The target is the ACB domain-containing protein from Cuscuta sect. Cleistogrammica: MGLKEEFEEHAAKAKLLPESTPNEDQLILYGLYKQATVGKVNTDRPGIFSMKERAKWDAWKAVEGKTKDEAMNDYITKVKALHETATSS
The starting binder is a nanobody, numbered straight along the chain as shown, not by an antibody scheme: DVQLVESGGGLVNPGGSLRLSCAASGRPFSRRALGWFRQAPGKEREFVVAISPDDEIEDAVSLEGRFTISRDNAKNTVYLQINSLRPEDTAVYYCASNLYLGIRSSDPEDGKIYWGQGTLVTVSS

The predicted pose of the binder on its target:
Amino acid sequence: MGLKEEFEEHAAKAKLLPESTPNEDQLILYGLYKQATVGKVNTDRPGIFSMKERAKWDAWKAVEGKTKDEAMNDYITKVKALHETATSS
Amino acid sequence: DVQLVESGGGLVNPGGSLRLSCAASGRPFSRRALGWFRQAPGKEREFVVAISPDDEIEDAVSLEGRFTISRDNAKNTVYLQINSLRPEDTAVYYCASNLYLGIRSSDPEDGKIYWGQGTLVTVSS
């Protein structure tokens, strides 16, 4: 199983995380997913009145220094950790 | 369901100053992006200034810093100070609110923009 296949497997598993998963963690996953699939941010920062899109953009910007492969690995690691936390509670 | 009520509009002379107030009710005020928009007759509503929950301020560059936003969380109120008024500033001024609860929130108020009814500012020519 290659890195991209494992990444896609964990993207599917991320959809199964409970709604109680902290928003900060969900933003981290969003940013890593965008970095893994698109690369560094390529749009302007949304205005403060577009709060959700701005939070998503900031999460993506925060990981722009990672390669796509690094972002895939970090994403996989984060999804595994969040599922472990969800099953431990 | 948040309700926004503006006040403080009126007739002013060019070069004058005016302070608008917007009282908010509903969910906690401190979690909202709050802002002021305006609509001149026959024109589309335009952005003036906004303040984030973290007190970050964004203003429309074309207004040359003449519009200052502030808020008082204890009074659930946001203010707009307008200085050096010009006839082209004549408009209905709207207070607005945007609430963000989470990237995956199913709450119907998440991301919804709430508008006040507006207060008219007229700058005599």
């Amino acid at each position: 199983m290659g890195l991209k296949e494992e990444f896609e497997e964990h993207a599917a598993k991320a959809k199964l995380l409970p709604e109680s998963t902290p928003n900060e963690d969900q933003l981290i996953l969003y940013g890593l997913y965008k970095q893994a699939t698109v690369g560094k941010v390529n749009t302007d920062r949304p205005g403060i009145f577009s709060m959700k899109e701005r939070a998503k953009w900031d999460a993506w910007k925060a990981v722009e220094g990672k390669t796509k492969d690094e972002a895939m690995n970090d994403y996989i690691t984060k999804v595994k950790a969040l599922h472990e936390t969800a099953t431990s509670s | 369901d948040v309700q926004l009520v503006e006040s403080g509009g009126g007739l002013v002379n060019p070069g004058g100053s005016l302070r608008l107030s917007c009282a908010a009710s509903g969910r906690p005020f401190s979690r909202r992006a709050l802002g002021w928009f305006r609509q001149a007759p026959g024109k589309e509503r335009e952005f003036v200034v906004a303040i984030s929950p973290d007190d970050e301020i964004e203003d429309a560059v074309s207004l040359e810093g003449r519009f200052t936003i502030s808020r008082d969380n204890a009074k659930n109120t946001v203010y707009l100070q307008i200085n050096s008024l010009r006839p082209e500033d004549t408009a209905v001024y709207y207070c607005a609110s945007n609430l963000y609860l989470g990237i995956r929130s199913s709450d119907p108020e998440d991301g919804k923009i709430y508008w006040g009814q507006g207060t008219l500012v007229t700058v005599s020519s």
The structures here and every verdict on binding are computed; none of them is a laboratory measurement.

What happens if two CDR3 residues of the binder change together, N98I and Y100N? In the parent, N98 hydrogen-bonds through its side chain to the backbone of the target's F49 and rests against that residue, while Y100 hydrogen-bonds to the target's N23 and covers M51, K52 and A55. Predicted affinity decreases sharply, and the model no longer places the binder reliably. One likely reason is that the variant gives up both a polar partner for F49's backbone and a large aromatic ring, though the pair cannot be separated here.

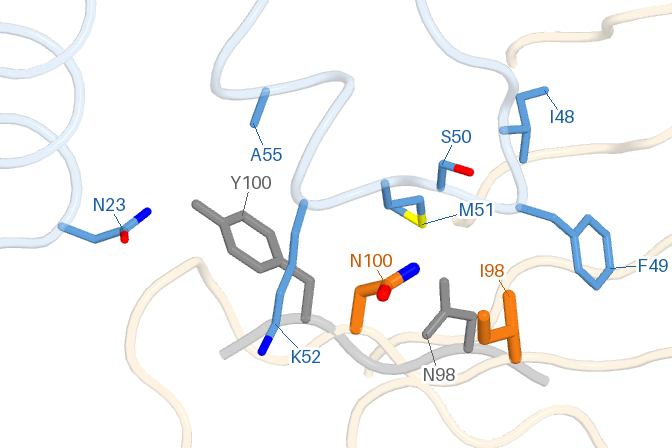
Close-up of N98I and Y100N, with the old side chains in gray, the new ones in orange and the target's N23, I48, F49, S50, M51, K52 and A55 in blue. Each close-up shows one of several predicted models, with close polar atoms joined by dashes; only those that persist from model to model count as bonds in the text.

Can the binder's CDR1 take a long side chain at G35, which only brushes the target's F49? The mutation is G35M. It is predicted to impair binding. M35 now lies against F49, and the binder's F47 joins it there, but E58 loses its hydrogen bond to the backbone of the target's I48, and A96 and N98 lose their packing against F49. The added bulk probably displaces better neighbors.

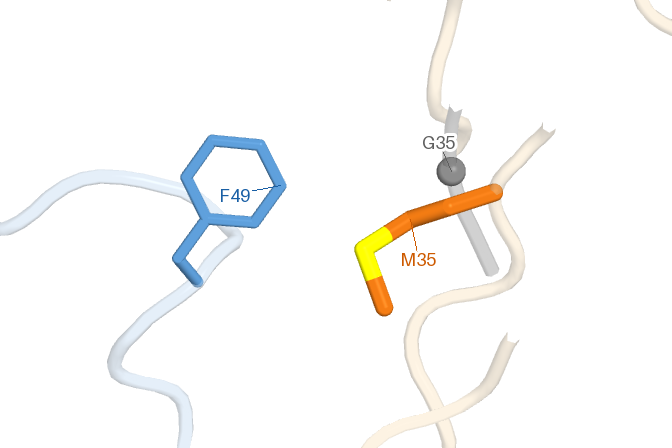
Close-up of G35M beside the target's F49.

How does the parent respond to N98F together with R104K, both in CDR3? N98 holds the backbone of the target's F49, and R104 lies along the target's Q26. Predicted binding is much weaker, with no dependable placement of the binder. Phenylalanine cannot replace the hydrogen bond made by the asparagine side chain, which may matter here. R104K keeps the positive charge, but its own share of the loss is unknown.

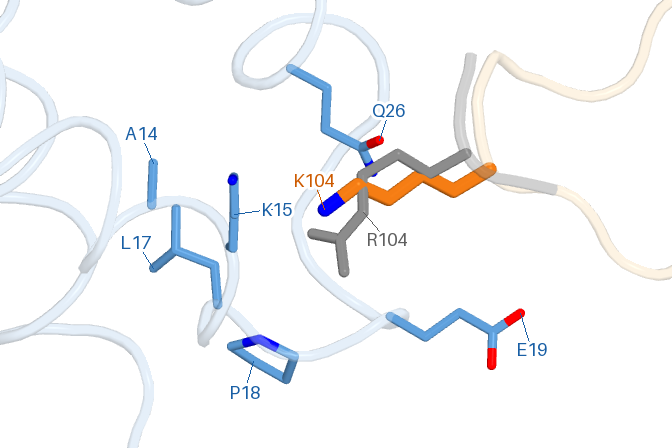
Close-up of R104K near the target's A14, K15, L17, P18, E19 and Q26.

What does the ring of the binder's Y100 contribute? The mutation Y100A trims it to a methyl group, where the parent has a hydrogen bond to the target's N23 and contact with M51, K52 and A55. Predicted binding is weaker. A100 still meets M51 and K52, but the bond to N23 and the contact with A55 are gone. The smaller side chain presumably leaves part of this surface uncovered.

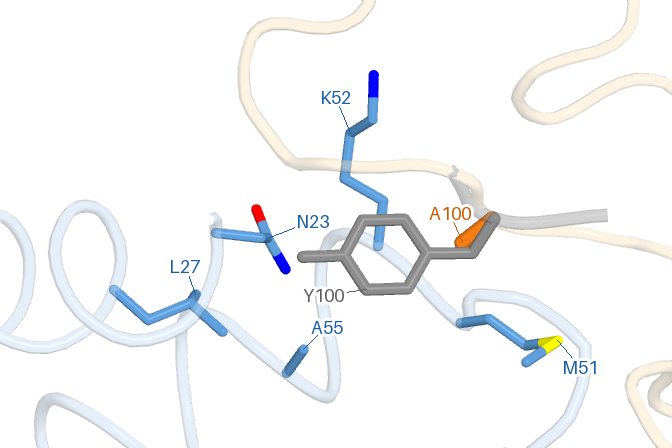
Close-up of Y100A near the target's N23, L27, M51, K52 and A55.

Would a mid-sized greasy side chain serve at the same CDR3 position? Y100I replaces the tyrosine that touches the target's N23, M51, K52 and A55. The variant is predicted to impair binding severely, and its position on the target becomes uncertain. Isoleucine is hydrophobic but not aromatic, which suggests that greasiness alone is not enough here.

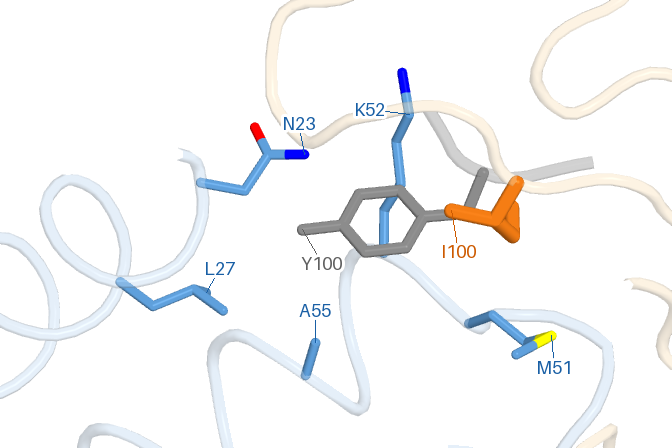
Close-up of Y100I near the target's N23, L27, M51, K52 and A55.

And a long, charged one? Y100K swaps the same tyrosine, with its N23 hydrogen bond and its contacts on the target's M51, K52 and A55, for lysine. Predicted affinity falls steeply, again without a trustworthy pose. The likely problem is charge: a positive side chain is brought toward the target's own K52.

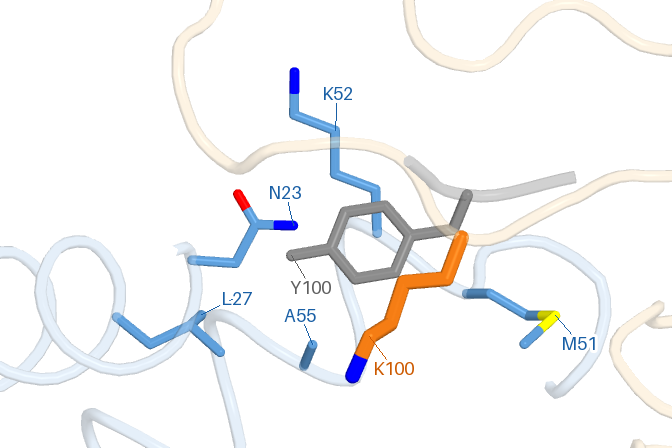
Close-up of Y100K near the target's N23, L27, M51, K52 and A55.

What does I57T do in CDR2, where the binder's I57 makes no steady contact with the target? Predicted binding is improved, and this variant becomes the parent. T57 only grazes the target's I48, and no other contact changes, so the interface offers little explanation for the gain.

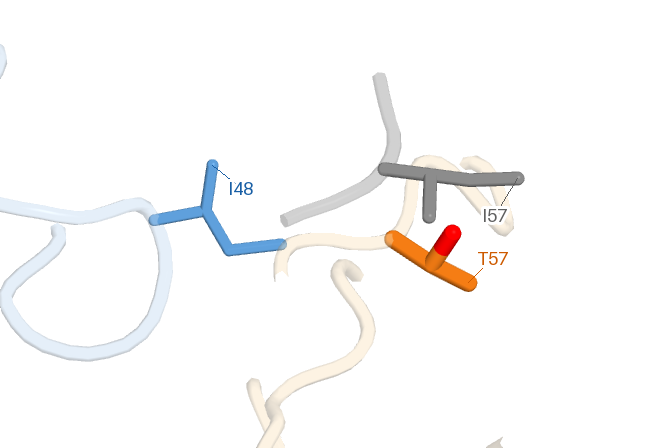
Close-up of I57T near the target's I48.

With T57 in place, how does N98I behave by itself? The binder's N98 still hydrogen-bonds to the backbone of the target's F49 and rests on it. Predicted affinity decreases. I98 touches F49 and M51, S52 now meets I48, and E56 forms a salt bridge with the target's R45, yet A33 loses its contact with F49. Isoleucine cannot make the side-chain hydrogen bond, and the new contacts apparently do not make up for it.

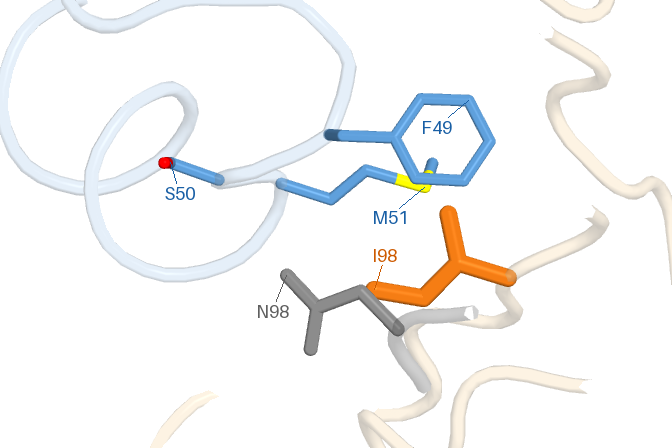
Close-up of N98I near the target's F49, S50 and M51.

Does an extra methyl group matter at S106, a CDR3 residue with no steady contact in the parent? The mutation is S106T. Predicted binding is unchanged, even though T106 gains a hydrogen bond to the target's E19. A polar contact at this spot may simply be worth little, so the parent stays.

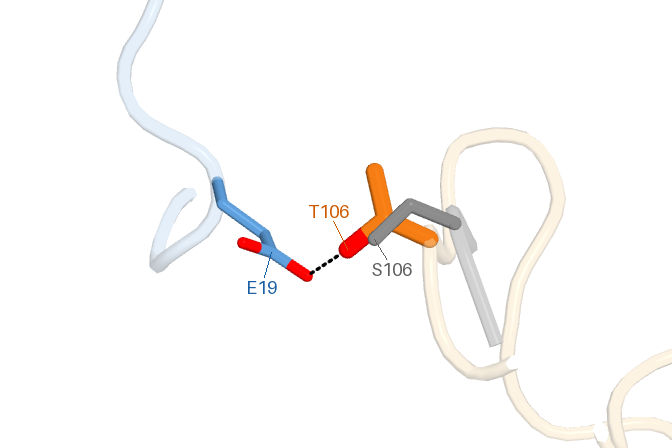
Close-up of S106T near the target's E19.

What if L34E in CDR1 is combined with I103S in CDR3? The binder's L34 lightly touches the target's F49; I103 makes a backbone hydrogen bond to N23 and covers Q26, L27, Y30 and K56. Predicted binding is reduced. S103 keeps the backbone bond but contacts only L27, while N98's hydrogen bond shifts from the backbone of F49 to that of M51. Serine is small and polar, so lost hydrophobic cover is a plausible cause, but the charge at E34 may contribute too.

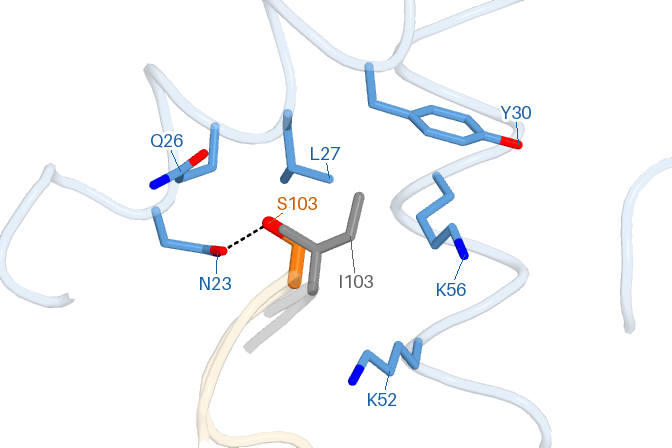
Close-up of I103S near the target's N23, Q26, L27, Y30, K52 and K56.

How does the parent take A33H in CDR1 with G102N in CDR3? A33 sits against the target's F49 and M51, and G102 lightly touches N23 and K52. The pair is predicted to weaken binding greatly. H33 keeps both of its contacts, N102 settles on N23, and R104 hydrogen-bonds to Q26; only P53's contact with M51 disappears. These contacts do not explain so large a drop, and neither mutation can be singled out.

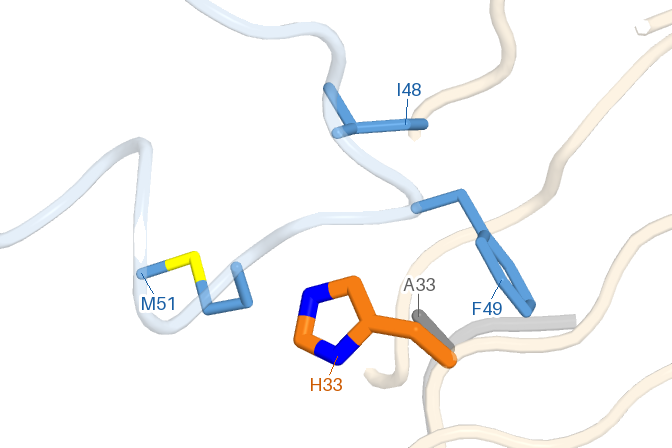
Close-up of A33H near the target's I48, F49 and M51.

Next, P28L in CDR1 comes with Y100F in CDR3. The binder's P28 has no steady contact, and Y100 has its familiar hydrogen bond to the target's N23 and its contacts on M51, K52 and A55. What follows? Predicted binding is stronger, and the double variant becomes the parent. F100 gives up the hydrogen bond but covers N23, L27, M51, K52 and A55. I103 adds a backbone hydrogen bond to K52 and R104 a side-chain one to the backbone of L17, while D110 loses its salt bridge with K52. Keeping the aromatic ring probably helps, but L28, which still touches nothing steadily, might account for some of the gain.

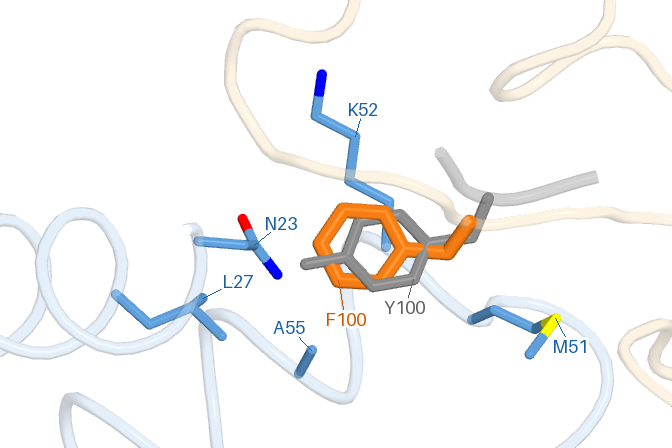
Close-up of Y100F near the target's N23, L27, M51, K52 and A55.

Is a more flexible side chain acceptable at I113, the CDR3 residue that lies against the target's F49? The mutation is I113M. Predicted affinity decreases. M113 still rests on F49, F47 joins it, and A33 and S52 reach I48. On contacts alone this looks like a gain, so they do not explain the result.

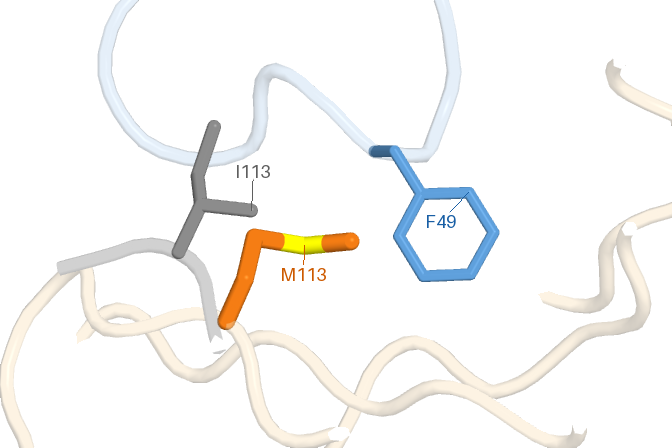
Close-up of I113M near the target's F49.

What about L34M in CDR1, where the binder's leucine just touches the target's F49? Predicted binding stays level, and the parent is kept. M34 touches F49 just as lightly, in keeping with a swap between two hydrophobic side chains of similar size.

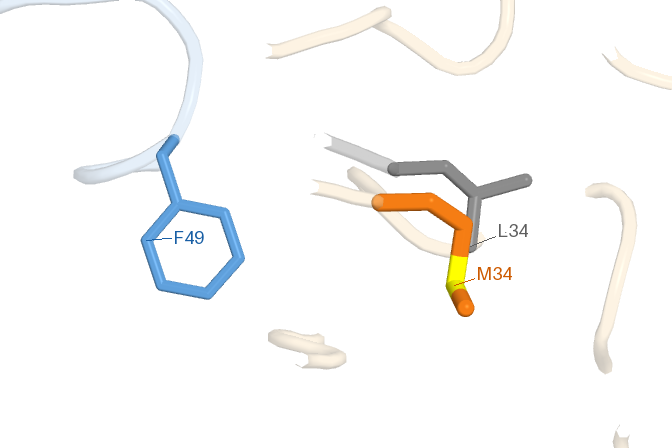
Close-up of L34M near the target's F49.

How do S97M and I103R, both in CDR3, fare together? S97 lightly touches the target's F49; I103 makes backbone hydrogen bonds to N23 and K52 and lies on Q26 and L27. The pair is predicted to impair binding badly. M97 changes little, but R103 only skims P22, N23 and E24. E56 loses its contact with I48 and its salt bridge with R54, and R104 loses its bond to the backbone of L17. A charged side chain is probably a poor substitute for a greasy one beside L27, although S97M is not cleared of blame.

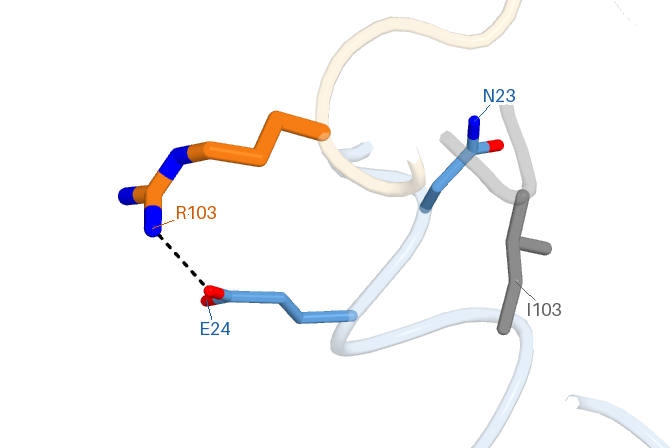
Close-up of I103R near the target's N23 and E24, with the old binder laid onto the new pose.

Is there room for a large ring at A50, the CDR2 residue that touches the target's I48 and F49? The mutation is A50F. Predicted binding is far weaker, and the model finds no reliable placement. Phenylalanine is much larger than alanine, so crowding is the likely reason.

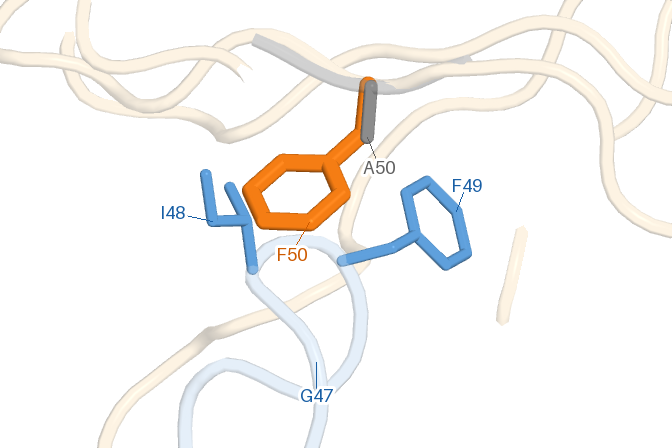
Close-up of A50F near the target's G47, I48 and F49, with the variant laid onto the earlier design's pose.

Does it matter whether the binder's CDR2 residue I51, which grazes the target's I48, is greasy or polar? I51T tests this. Predicted affinity holds steady, and the parent remains. T51 grazes I48 in the same way, so a light contact seems to tolerate the change in polarity.

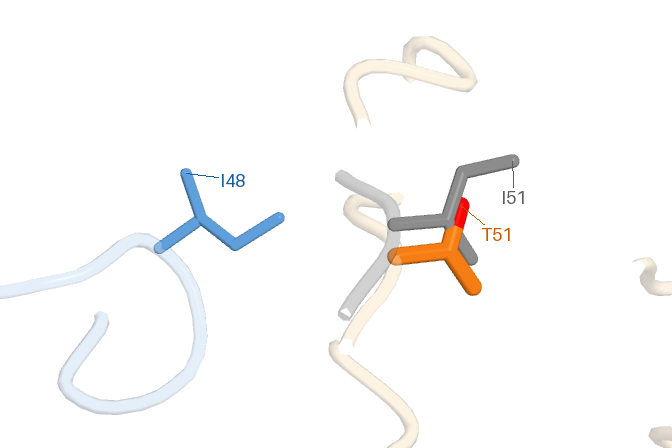
Close-up of I51T near the target's I48.

What is the salt bridge at E56 worth? This CDR2 residue pairs with the target's R54 and also rests on I48; the mutation is E56I. Predicted binding is essentially the same, so the parent stands. I56 loses the salt bridge and only brushes I48, while D110 regains a salt bridge with K52. That new charge pair may offset the lost one.

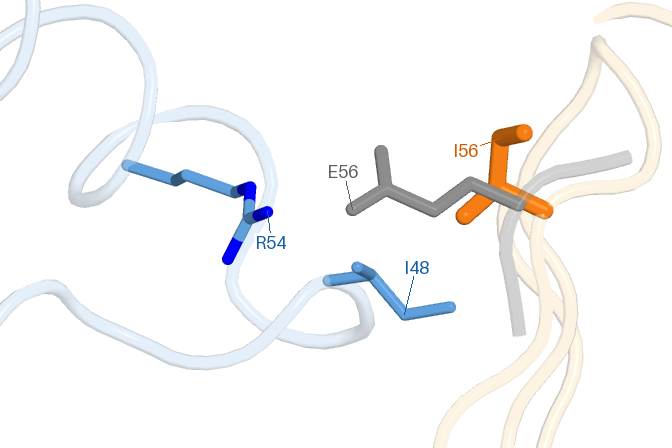
Close-up of E56I near the target's I48 and R54.

Finally, what does I103L do, moving a branch in a side chain of the same size? The binder's I103 has backbone hydrogen bonds to the target's N23 and K52 and covers Q26 and L27. Predicted binding is improved, and the variant becomes the parent. L103 keeps the bond to N23, loses the one to K52, and now covers K52 and K56 as well as Q26 and L27. The broader hydrophobic contact is a reasonable explanation.

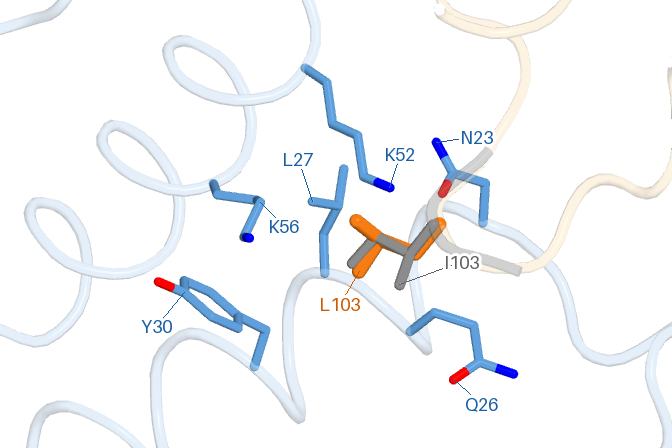
Close-up of I103L near the target's N23, Q26, L27, Y30, K52 and K56.

This last parent is the best design overall. It carries P28L, I57T, Y100F and I103L, and its predicted binding is much stronger than that of the starting nanobody: DVQLVESGGGLVNPGGSLRLSCAASGRLFSRRALGWFRQAPGKEREFVVAISPDDETEDAVSLEGRFTISRDNAKNTVYLQINSLRPEDTAVYYCASNLFLGLRSSDPEDGKIYWGQGTLVTVSS

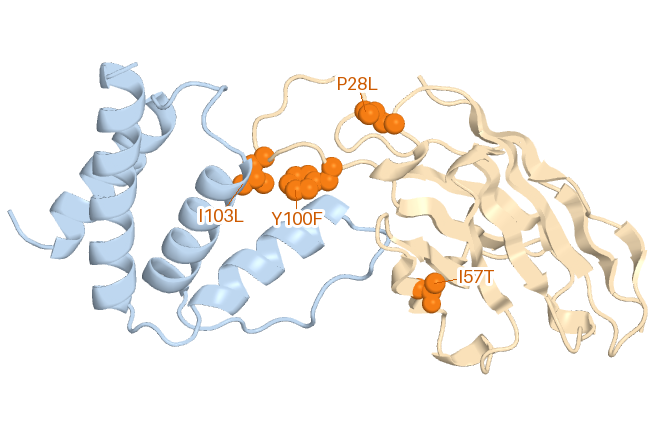
The whole final complex, with the target in pale blue, the binder in pale orange and the side chains that differ from the start as orange spheres.

What does this target want from a binder? The predictions favor a large aromatic side chain at position 100, over the target's N23, M51, K52 and A55; alanine, isoleucine and lysine all do worse there, and phenylalanine does well, though only tested alongside P28L. Position 103 favors leucine, against Q26, L27 and the K52 and K56 side; serine and arginine fare badly, each in a pair. Position 98 favors asparagine, whose side chain holds the backbone of F49; isoleucine alone is worse. Around F49 and I48, the binder does best with G35, A50 and I113 kept, and bulk at 35 or 50 is best avoided. A33 also looks worth keeping, on the weaker evidence of a paired variant. Positions 34, 51, 56 and 106 each tolerate the single conservative or polarity-changing mutation tried alone, so they matter less or leave room for other goals. T57 is favored for reasons the contacts do not show.